# Side-chain recognition in a minibinder for a DUF4280 protein

The target is a DUF4280 domain-containing protein from Bacteroidota, and the sequence shown may be one domain of it.

Target sequence: MPKCVCNGAKLKCSFGTGPKSMVVLPISRTTTQMAKPLANQLDMIPFLNIPAFGQCKSPANPMNWKMAGPVPVFVPSSCIPVPVMPWSPVATKTKIGKQPALLETSKTMCVWAGSIQVDDPGTEKIEIK

Starting binder sequence: GKRSILMIVDKDGNVTYREITEEEADKYDKDEYEVVDDDGNPVIVKVHIDYDDGVKIAIIIFN

Structure prediction before any mutation:
């Protein structure tokens, strides 16, 4: 059974430089832990729920192409996360707020072609169907 | 510096983003939260979230 994901979970991007922390606000939520509200499918706010992942190594990111005279060169830029879809898969029966609970198996995609996924859900004993 | 972002997710799951002015952001009734970044520094965020009709509207103002 995949685990729920909480505030302080670690996320990673396939084009990022390392895992970074997810922030989950307690807005309209009944949490099971005082400091660790649970995430839902729509917790995909850039720079809040989904952090910058250091530098972006995506060749699809136009900011990663610089000019050296007339020649374009690839130089990774700071990550600007732009999630383009709600998290999937999500819990089928458990809702946090009015949205399905996020699972450790949930993924989304960045507009720059990065796959964003949960590295550490931050929860030890909360399993969701 | 302060940034205000409007994120909209429609009923089909389509996501749109627009950076908005502070004046436009002030039209939303926002709640204030103190969060801690990866370096341990406190950051103030102001957020409006509306789930009605399958639309989520989020406004983030960074300190």
């Amino acid at each position: 059974m995949p685990k729920c994901v909480c505030n302080g979970a670690k996320l990673k991007c396939s084009f990022g430089t390392g895992p970074k922390s997810m922030v989950v606000l307690p807005i309209s939520r009944t949490t099971t832990q005082m400091a660790k509200p649970l995430a839902n499918q729509l917790d995909m706010i850039p720079f809040l729920n989904i952090p910058a992942f250091g530098q972006c190594k995506s060749p699809a990111n136009p900011m990663n192409w610089k000019m050296a005279g007339p020649v374009p060169v690839f130089v990774p830029s700071s990550c600007i996360p732009v999630p383009v879809m709600p998290w999937s898969p999500v819990a089928t029966k458990t809702k946090i707020g009015k949205q399905p609970a996020l699972l450790e198996t949930s993924k989304t995609m960045c507009v720059w072609a990065g796959s964003i996924q949960v590295d550490d859900p931050g929860t030890e004993k909360i399993e969701i169907k | 510096g302060k940034r205000s972002i409007l994120m909209i997710v429609d009923k089909d799951g389509n996501v749109t983003y627009r950076e908005i002015t502070e004046e436009e952001a002030d039209k939303y009734d926002k709640d204030e939260y103190e969060v801690v970044d990866d370096d341990g520094n406190p950051v103030i965020v102001k957020v409006h979230i509306d789930y009605d009709d399958g639309v989520k509207i989020a406004i983030i103002i960074f300190n």

All structures and outcomes described here are computational predictions of the interface, not measurements.

Trial 1. With Y33E + V45F + V47I, predicted affinity decreases sharply, and the model cannot place the binder with confidence. In the starting design, binder Tyr33 lies against target Leu25, Pro26 and Ile27, binder Val47 also meets Leu25, and binder Val45 grazes target Leu48. Glutamate brings a charge to this nonpolar patch while the other mutations add bulk, and any of the three could be responsible. The starting sequence remains the working design.

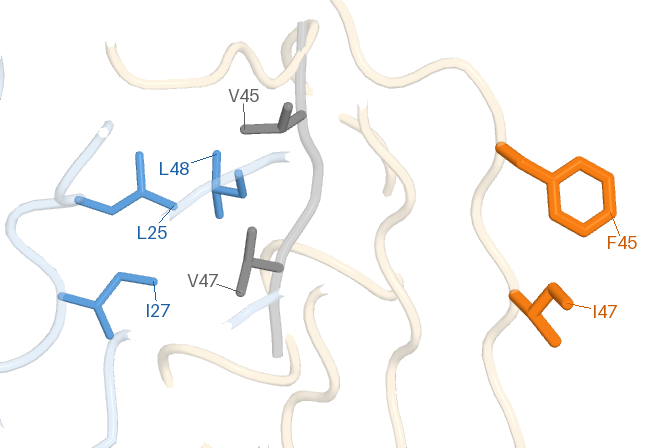
V47I and V45F overlaid on the earlier pose near target Leu25, Ile27 and Leu48, with old side chains gray, new ones orange and target residues blue. Here and below, any dashes link polar atoms that lie close in one sampled model; a bond that most other predictions lack is treated as absent in the text.

Trial 2. I49K brings a large predicted loss. Ile49, on the binder's third strand, rests against target Ile27, and the lysine variant has no reliable docked structure. A likely reason is that a charged amino group is costly to shield from water and makes a poor partner for an aliphatic side chain.

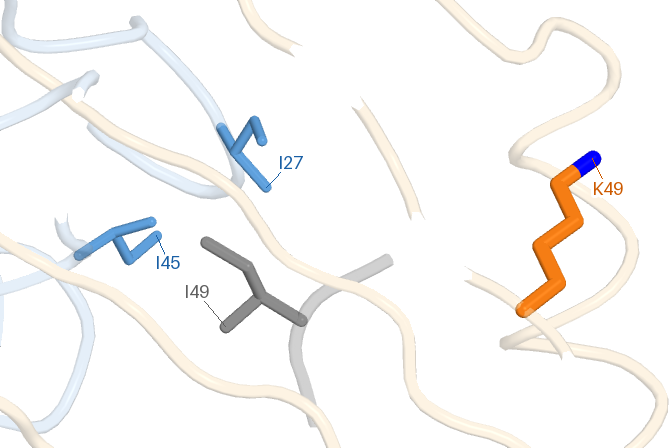
I49K overlaid on the earlier pose, beside target Ile27 and Ile45.

Trial 3. M7A + K56I + I60V makes the binder far less likely to bind, by the model, and leaves its placement uncertain. All three original residues touch target Ile45. Binder Met7 also covers target Met44, while binder Lys56 contacts target Leu42, hydrogen-bonds to its backbone and forms a salt bridge with target Asp43. The mutations remove both nonpolar surface and polar anchoring, and their separate costs cannot be told apart.

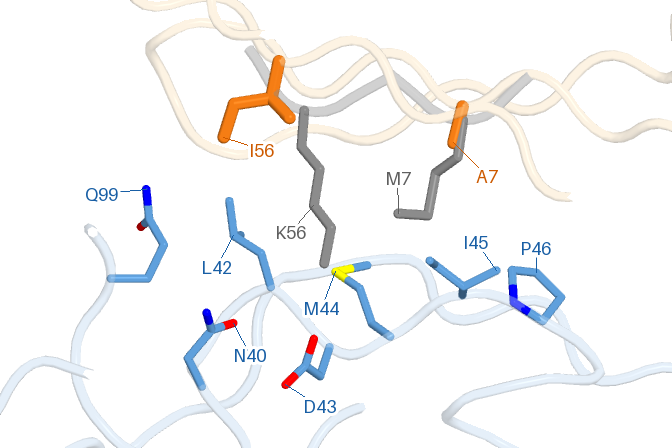
K56I and M7A overlaid on the earlier pose, with target Leu42, Asp43, Met44 and Ile45.

Trial 4. V47I alone causes a steep fall in predicted affinity. Binder Val47 sits against target Leu25, and with isoleucine no dependable complex emerges. The side chain stays hydrophobic and gains just one carbon, which suggests that there is little spare room here. This mutation could account for the loss in trial 1, although that does not show its companions to be harmless.

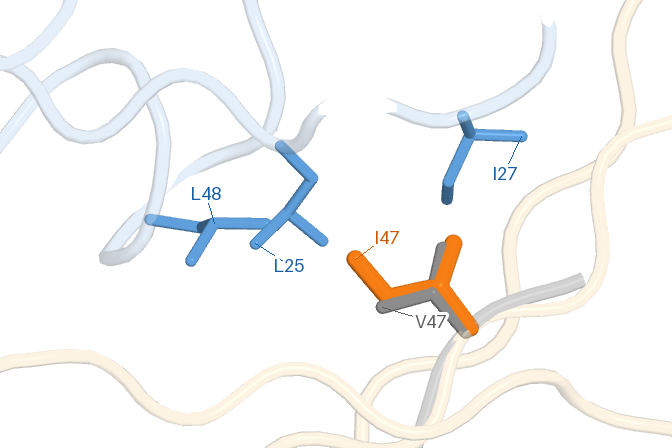
V47I overlaid on the earlier pose, near target Leu25, Ile27 and Leu48.

Trial 5. The outcome of R3Y + Y33R + D52N is a large predicted loss, with no trustworthy binding mode. Binder Arg3 only brushes target Phe47, but binder Tyr33 covers the target's Leu25 to Ile27 stretch, and binder Asp52 pairs with target Lys98. Arginine places a charge beside nonpolar residues, and neutral asparagine cannot keep a salt bridge. Both are plausible causes, though neither is isolated.

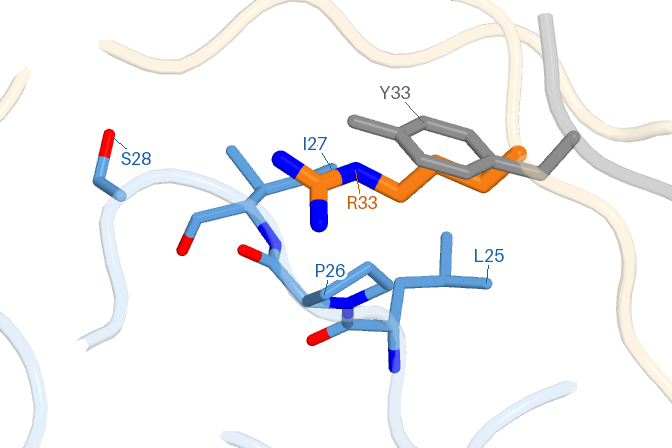
Y33R overlaid on the earlier pose, beside target Leu25, Pro26 and Ile27.

Trial 6. With V45Q, predicted affinity increases. Binder Val45 makes only glancing contact with target Leu48, and the glutamine has no lasting target partner at all. Elsewhere, binder Val9 gains contact with target Met44, and binder Tyr33 loses contact with target Ile27. The benefit may come from a small adjustment in how the binder sits, since no direct interaction explains it. This variant becomes the working design.

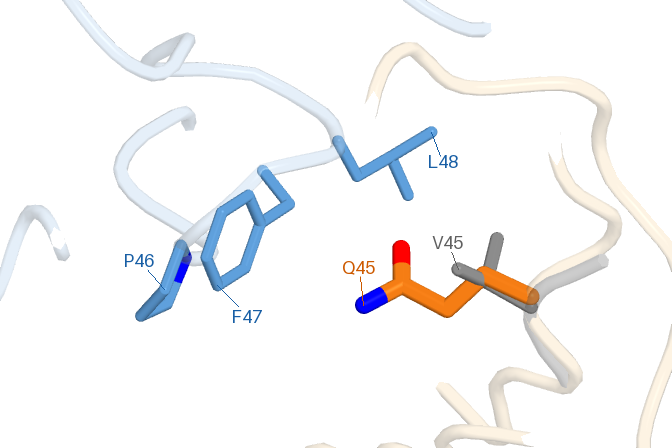
V45Q, with the old binder overlaid on the new pose near target Pro46, Phe47 and Leu48.

Trial 7. Q45A leaves the binder much less likely to bind, by the model. Binder Gln45 has no steady target contact to lose, yet the alanine variant cannot be docked convincingly, so the contacts do not explain the result. Alanine may support the binder's third strand less well than either valine or glutamine. The working design keeps Gln45.

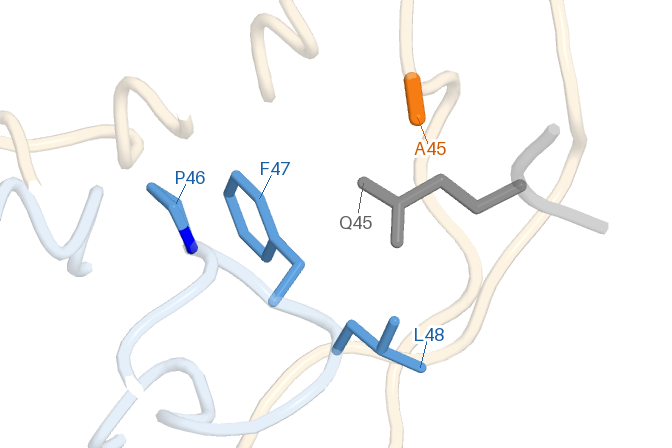
Q45A overlaid on the earlier pose, near target Pro46, Phe47 and Leu48.

Trial 8. Predicted affinity drops heavily with Y51R + I60V + F62W, and the arrangement of the complex becomes uncertain. In the working design, binder Tyr51 touches target Ser28, binder Ile60 lies on target Ile45 and Pro46, and binder Phe62 meets target Phe47. The variant adds a positive charge, trims one hydrophobic side chain and enlarges another. Poorer fit along the fourth strand is one possible cause, and the new charge is another.

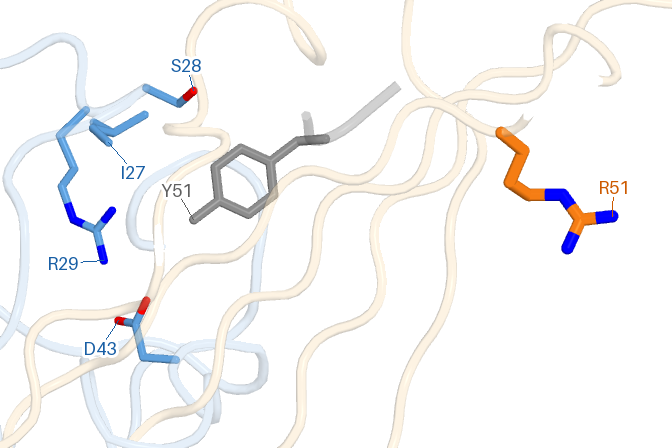
Y51R overlaid on the earlier pose, among target Ile27, Ser28, Arg29 and Asp43.

Trial 9. Y33N produces a large predicted loss. Binder Tyr33, in a loop, rests on target Leu25 in the working design, whereas the asparagine variant finds no well-defined placement. A short polar amide probably cannot cover a leucine as a broad aromatic ring does. Here the position is changed alone, showing that even an uncharged replacement can be costly.

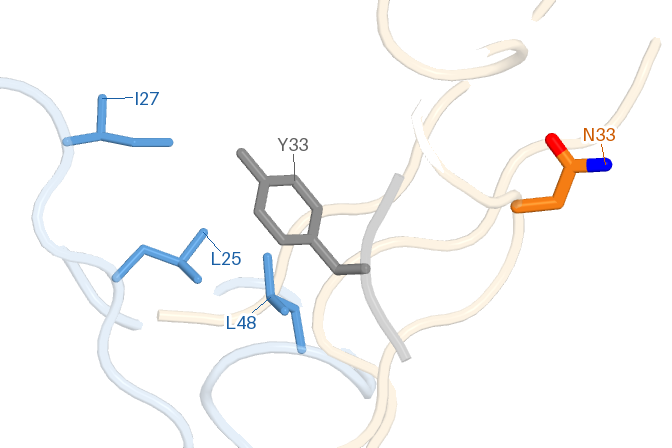
Y33N overlaid on the earlier pose, near target Leu25, Ile27 and Leu48.

Trial 10. V15K strongly decreases predicted affinity, and the model no longer settles on a complex. Val15, on the binder's second strand, nestles against target Met44, Val84 and Met85. These residues form a hydrophobic pocket suited to a compact nonpolar side chain. Lysine would presumably have to bury its charge there or push the surfaces apart.

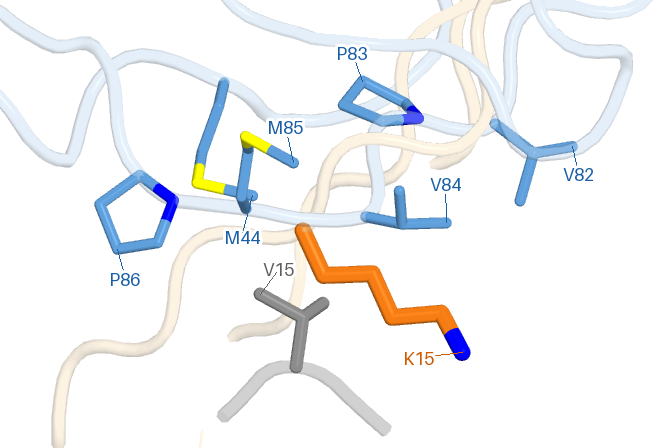
V15K overlaid on the earlier pose, facing target Met44, Val84 and Met85.

Trial 11. K30L + H48Y + Y51D gives a predicted gain. Binder positions 30 and 48 have no persistent target contact before or after. At binder position 51, tyrosine's contact with target Ser28 gives way to an aspartate that lightly touches target Asn40, Lys98 and Gln99, and neighboring binder Asp52 gains a backbone hydrogen bond to Gln99. An acid plausibly suits this polar, lysine-bearing edge, but the other mutations could help through the binder's own fold. All three are carried into the working design.

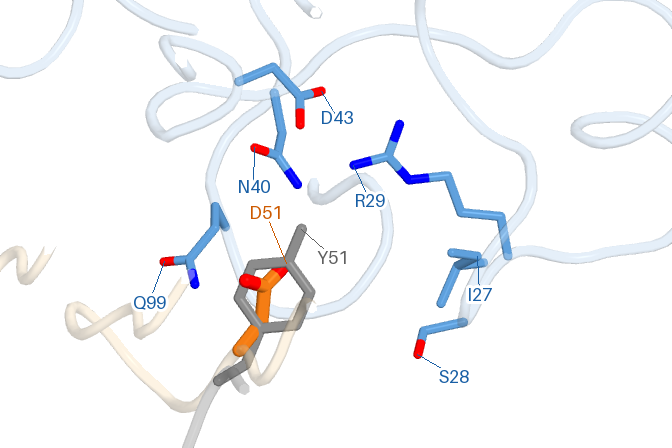
Y51D, with target Ser28, Asn40, Asp43 and Gln99.

Trial 12. By the model, D38L + V43M + A58V is far less likely to bind and has no secure position on the target. Binder Asp38 forms a salt bridge with target Lys10, touches target Lys20 and Ser21, and hydrogen-bonds to both the backbone and side chain of Ser21. A leucine side chain offers none of that polar chemistry. The other mutations enlarge binder Val43, against target Phe47, and binder Ala58, against target Ile45, so crowding may also contribute.

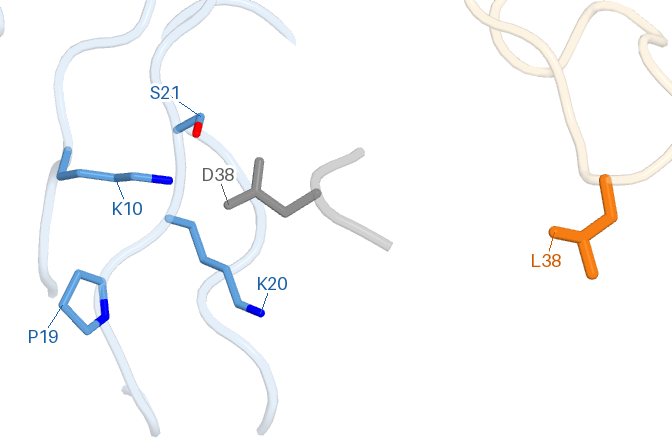
D38L overlaid on the earlier pose, beside target Lys10, Lys20 and Ser21.

Trial 13. Y33I + K56I + I60V leads to a large predicted loss. Binder Ile33 still reaches target Leu25, but binder Ile56 keeps only the nonpolar contact with target Leu42, giving up the hydrogen bond, the Asp43 salt bridge and the Ile45 contact. Binder Val60 merely skims target Ile45, and binder Ile44 leaves target Phe47 and Leu48. A new salt bridge from binder Asp38 to target Lys20 and a hydrogen bond from binder Gln45 to the Phe47 backbone apparently cannot compensate. No single mutation can be assigned the loss.

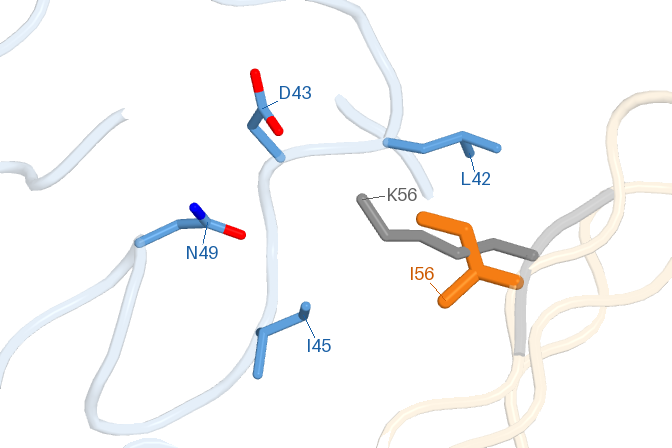
K56I, with target Leu42, Asp43 and Ile45.

Trial 14. With K56L, predicted affinity decreases. The leucine retains contact with target Leu42 but loses lysine's hydrogen bond to that residue's backbone, its salt bridge to target Asp43 and its contact with target Ile45. Binder Asp52 also loses its backbone hydrogen bond to target Gln99. Lysine seems to do two jobs here, laying its carbon chain along nonpolar residues while its charged tip meets oxygen atoms, and leucine can do only part of the first.

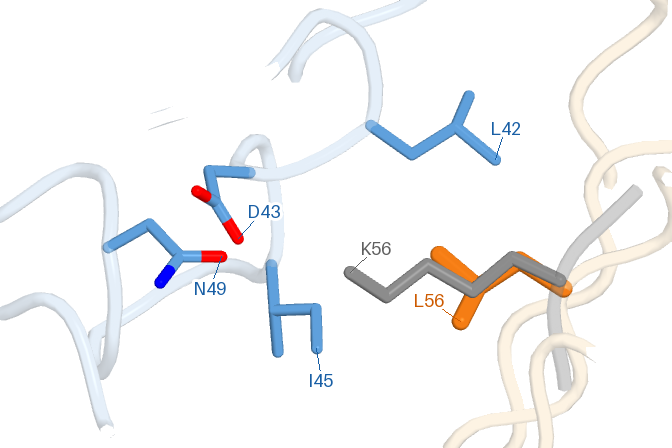
K56L, with target Leu42, Asp43 and Ile45.

Trial 15. A large predicted loss follows V47R. In the working design, binder Val47 lightly touches target Leu25, Ile27 and Leu48. Arginine presses more firmly on Leu25, and binder Ile60 gains target Pro46. However, binder Met7 loses target Met44, and binder Asp38 loses its salt bridge to target Lys10 and its hydrogen bond to the Ser21 backbone. Together with V47I, this suggests that a larger side chain here disturbs the fit of the wider interface.

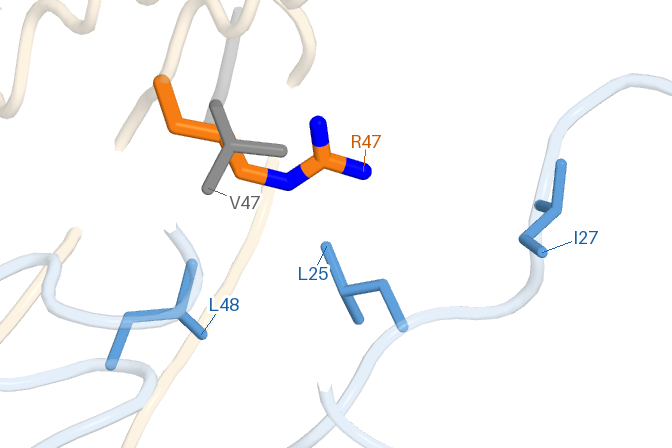
V47R, with target Leu25, Ile27 and Leu48.

Trial 16. M7H + V55T + K56R is less likely to bind, by the model, and the binder shifts on the target. Binder Arg56 preserves the lysine's interactions, while binder Thr55 drops valine's faint contacts with target Leu42 and Gln99. Binder His7 abandons methionine's partners, target Met44 and Ile45, to touch target Pro46 and hydrogen-bond to the backbone of target Pro83. Binder Tyr17 loses those same interactions and moves toward target Val84 and Val111. Displacement of tyrosine by histidine is a reasonable reading, though the mutations are not separated.

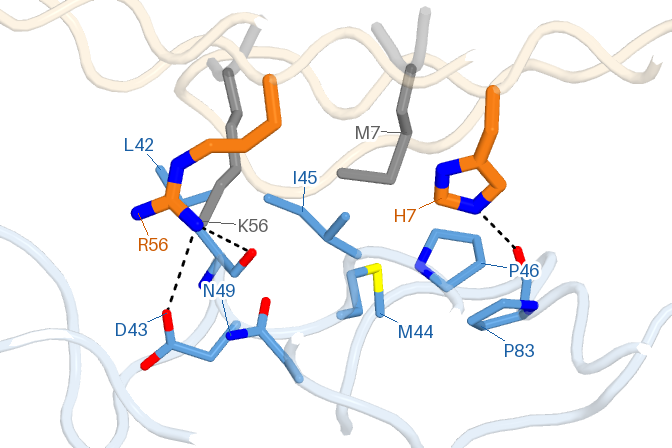
K56R and M7H, with target Leu42, Asp43, Met44, Ile45, Pro46 and Pro83.

Trial 17. F62L increases predicted affinity. At the end of the binder's fourth strand, leucine contacts target Phe47 just as phenylalanine does, so this contact does not require an aromatic partner. Elsewhere, binder Asp51 gains a hydrogen bond to target Gln99 as binder Asp52 loses its backbone bond to that residue. The smaller side chain may let the binder settle more comfortably, although the contacts give no clear reason. Leu62 joins the working design.

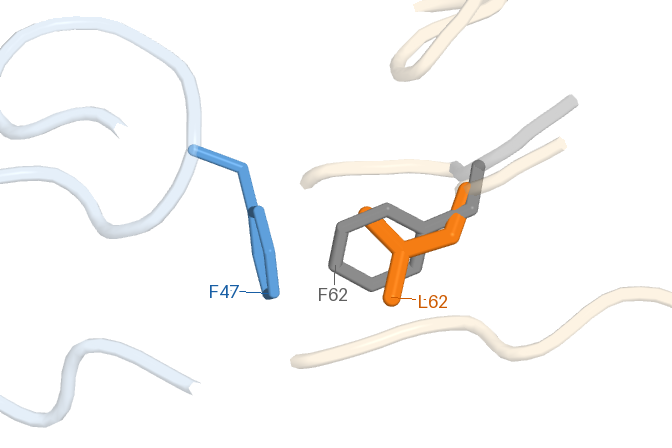
F62L beside target Phe47.

Trial 18. Y33W + D51H + I60K lowers predicted affinity severely, leaving no credible docked model. Binder Tyr33 contacts target Leu25, binder Asp51 hydrogen-bonds to target Gln99, and binder Ile60 now rests on target Phe47. Lysine against that hydrophobic ring is an evident chemical mismatch, but the bulkier tryptophan and the removal of the acid could matter as well.

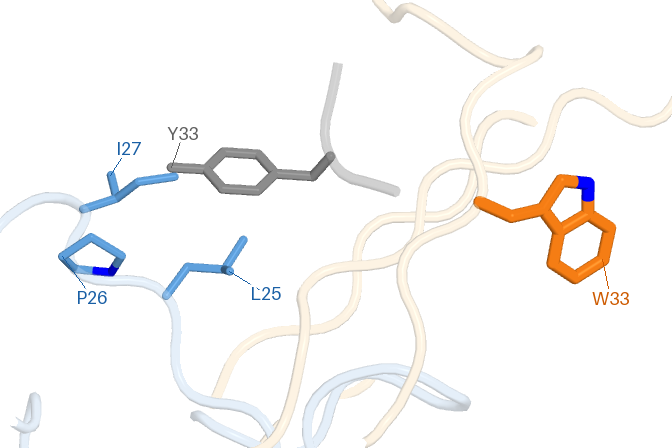
Y33W overlaid on the earlier pose, beside target Leu25, Pro26 and Ile27.

Trial 19. D39Q results in a predicted loss. Binder Asp39 just reaches target Lys20, and glutamine makes no steady contact. Next door, binder Asp38 loses its salt bridge to target Lys10 and its hydrogen bond to the Ser21 backbone, while the binder's Val35 and Ile60 rearrange their nonpolar contacts. Asp39 may help to position this loop or add useful negative charge near the target's lysines, so it is retained.

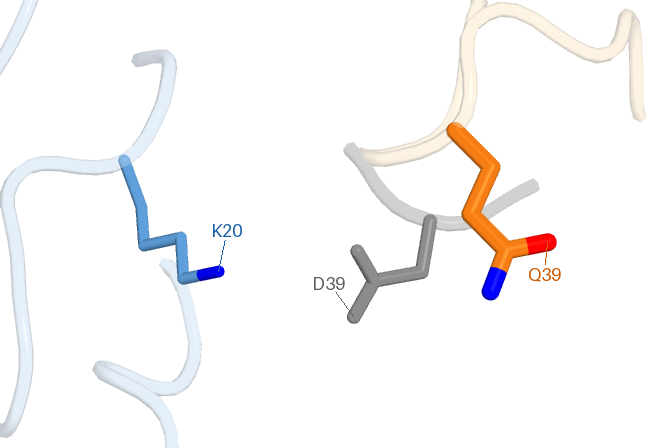
D39Q beside target Lys20.

The best design overall is the one from trial 17, carrying K30L + V45Q + H48Y + Y51D + F62L. Its predicted affinity is far higher than that of the starting binder, and its interface is modelled with confidence.

Final binder sequence: GKRSILMIVDKDGNVTYREITEEEADKYDLDEYEVVDDDGNPVIQKVYIDDDDGVKIAIIILN

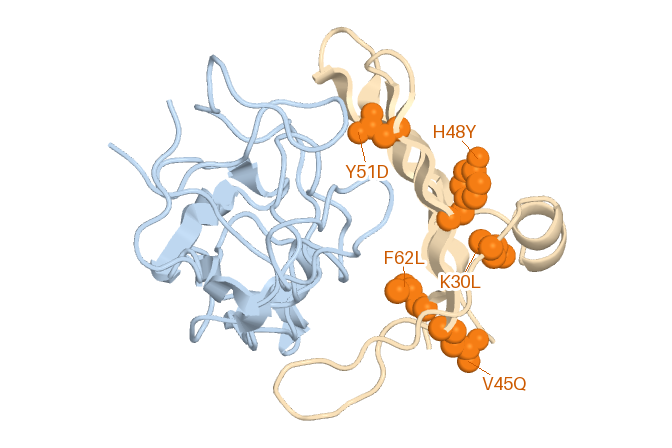
The whole final complex, with the target pale blue, the binder pale orange and side chains that differ from the start shown as orange spheres.

For this target, the predictions favor closely fitted nonpolar side chains over the stretch from Met44 to Leu48 and the adjoining patch from Val82 to Met85. The binder's Met7, Val9 and Val15 cover target Met44, its Met7, Ile49 and Ala58 meet target Ile45, and its Ile44, Ile60 and Leu62 gather at target Phe47, with leucine preferred to phenylalanine at position 62. Binder Tyr17 supplies a ring against target Pro46, Val82 and Pro83, along with a hydrogen bond to the Pro83 backbone. Binder Tyr33 covers target Leu25, with the small Val47 nearby.

Around this surface, the predictions favor complementary charges: binder Asp38 at target Lys10 and Ser21, supported by Asp39; binder Asp51 and Asp52 at target Gln99 and Lys98; and a long, basic side chain at binder position 56 for target Leu42 and Asp43. Glutamine is preferred at binder position 45, although it has no steady target partner.

The clearest things to avoid, by the model, are lysine at binder positions 15 and 49, a short polar residue at 33, extra bulk at 47, alanine at 45, and loss of charge at 39 or 56. Preferences at the other positions rest mainly on modelled contacts or combined mutations and are less certain.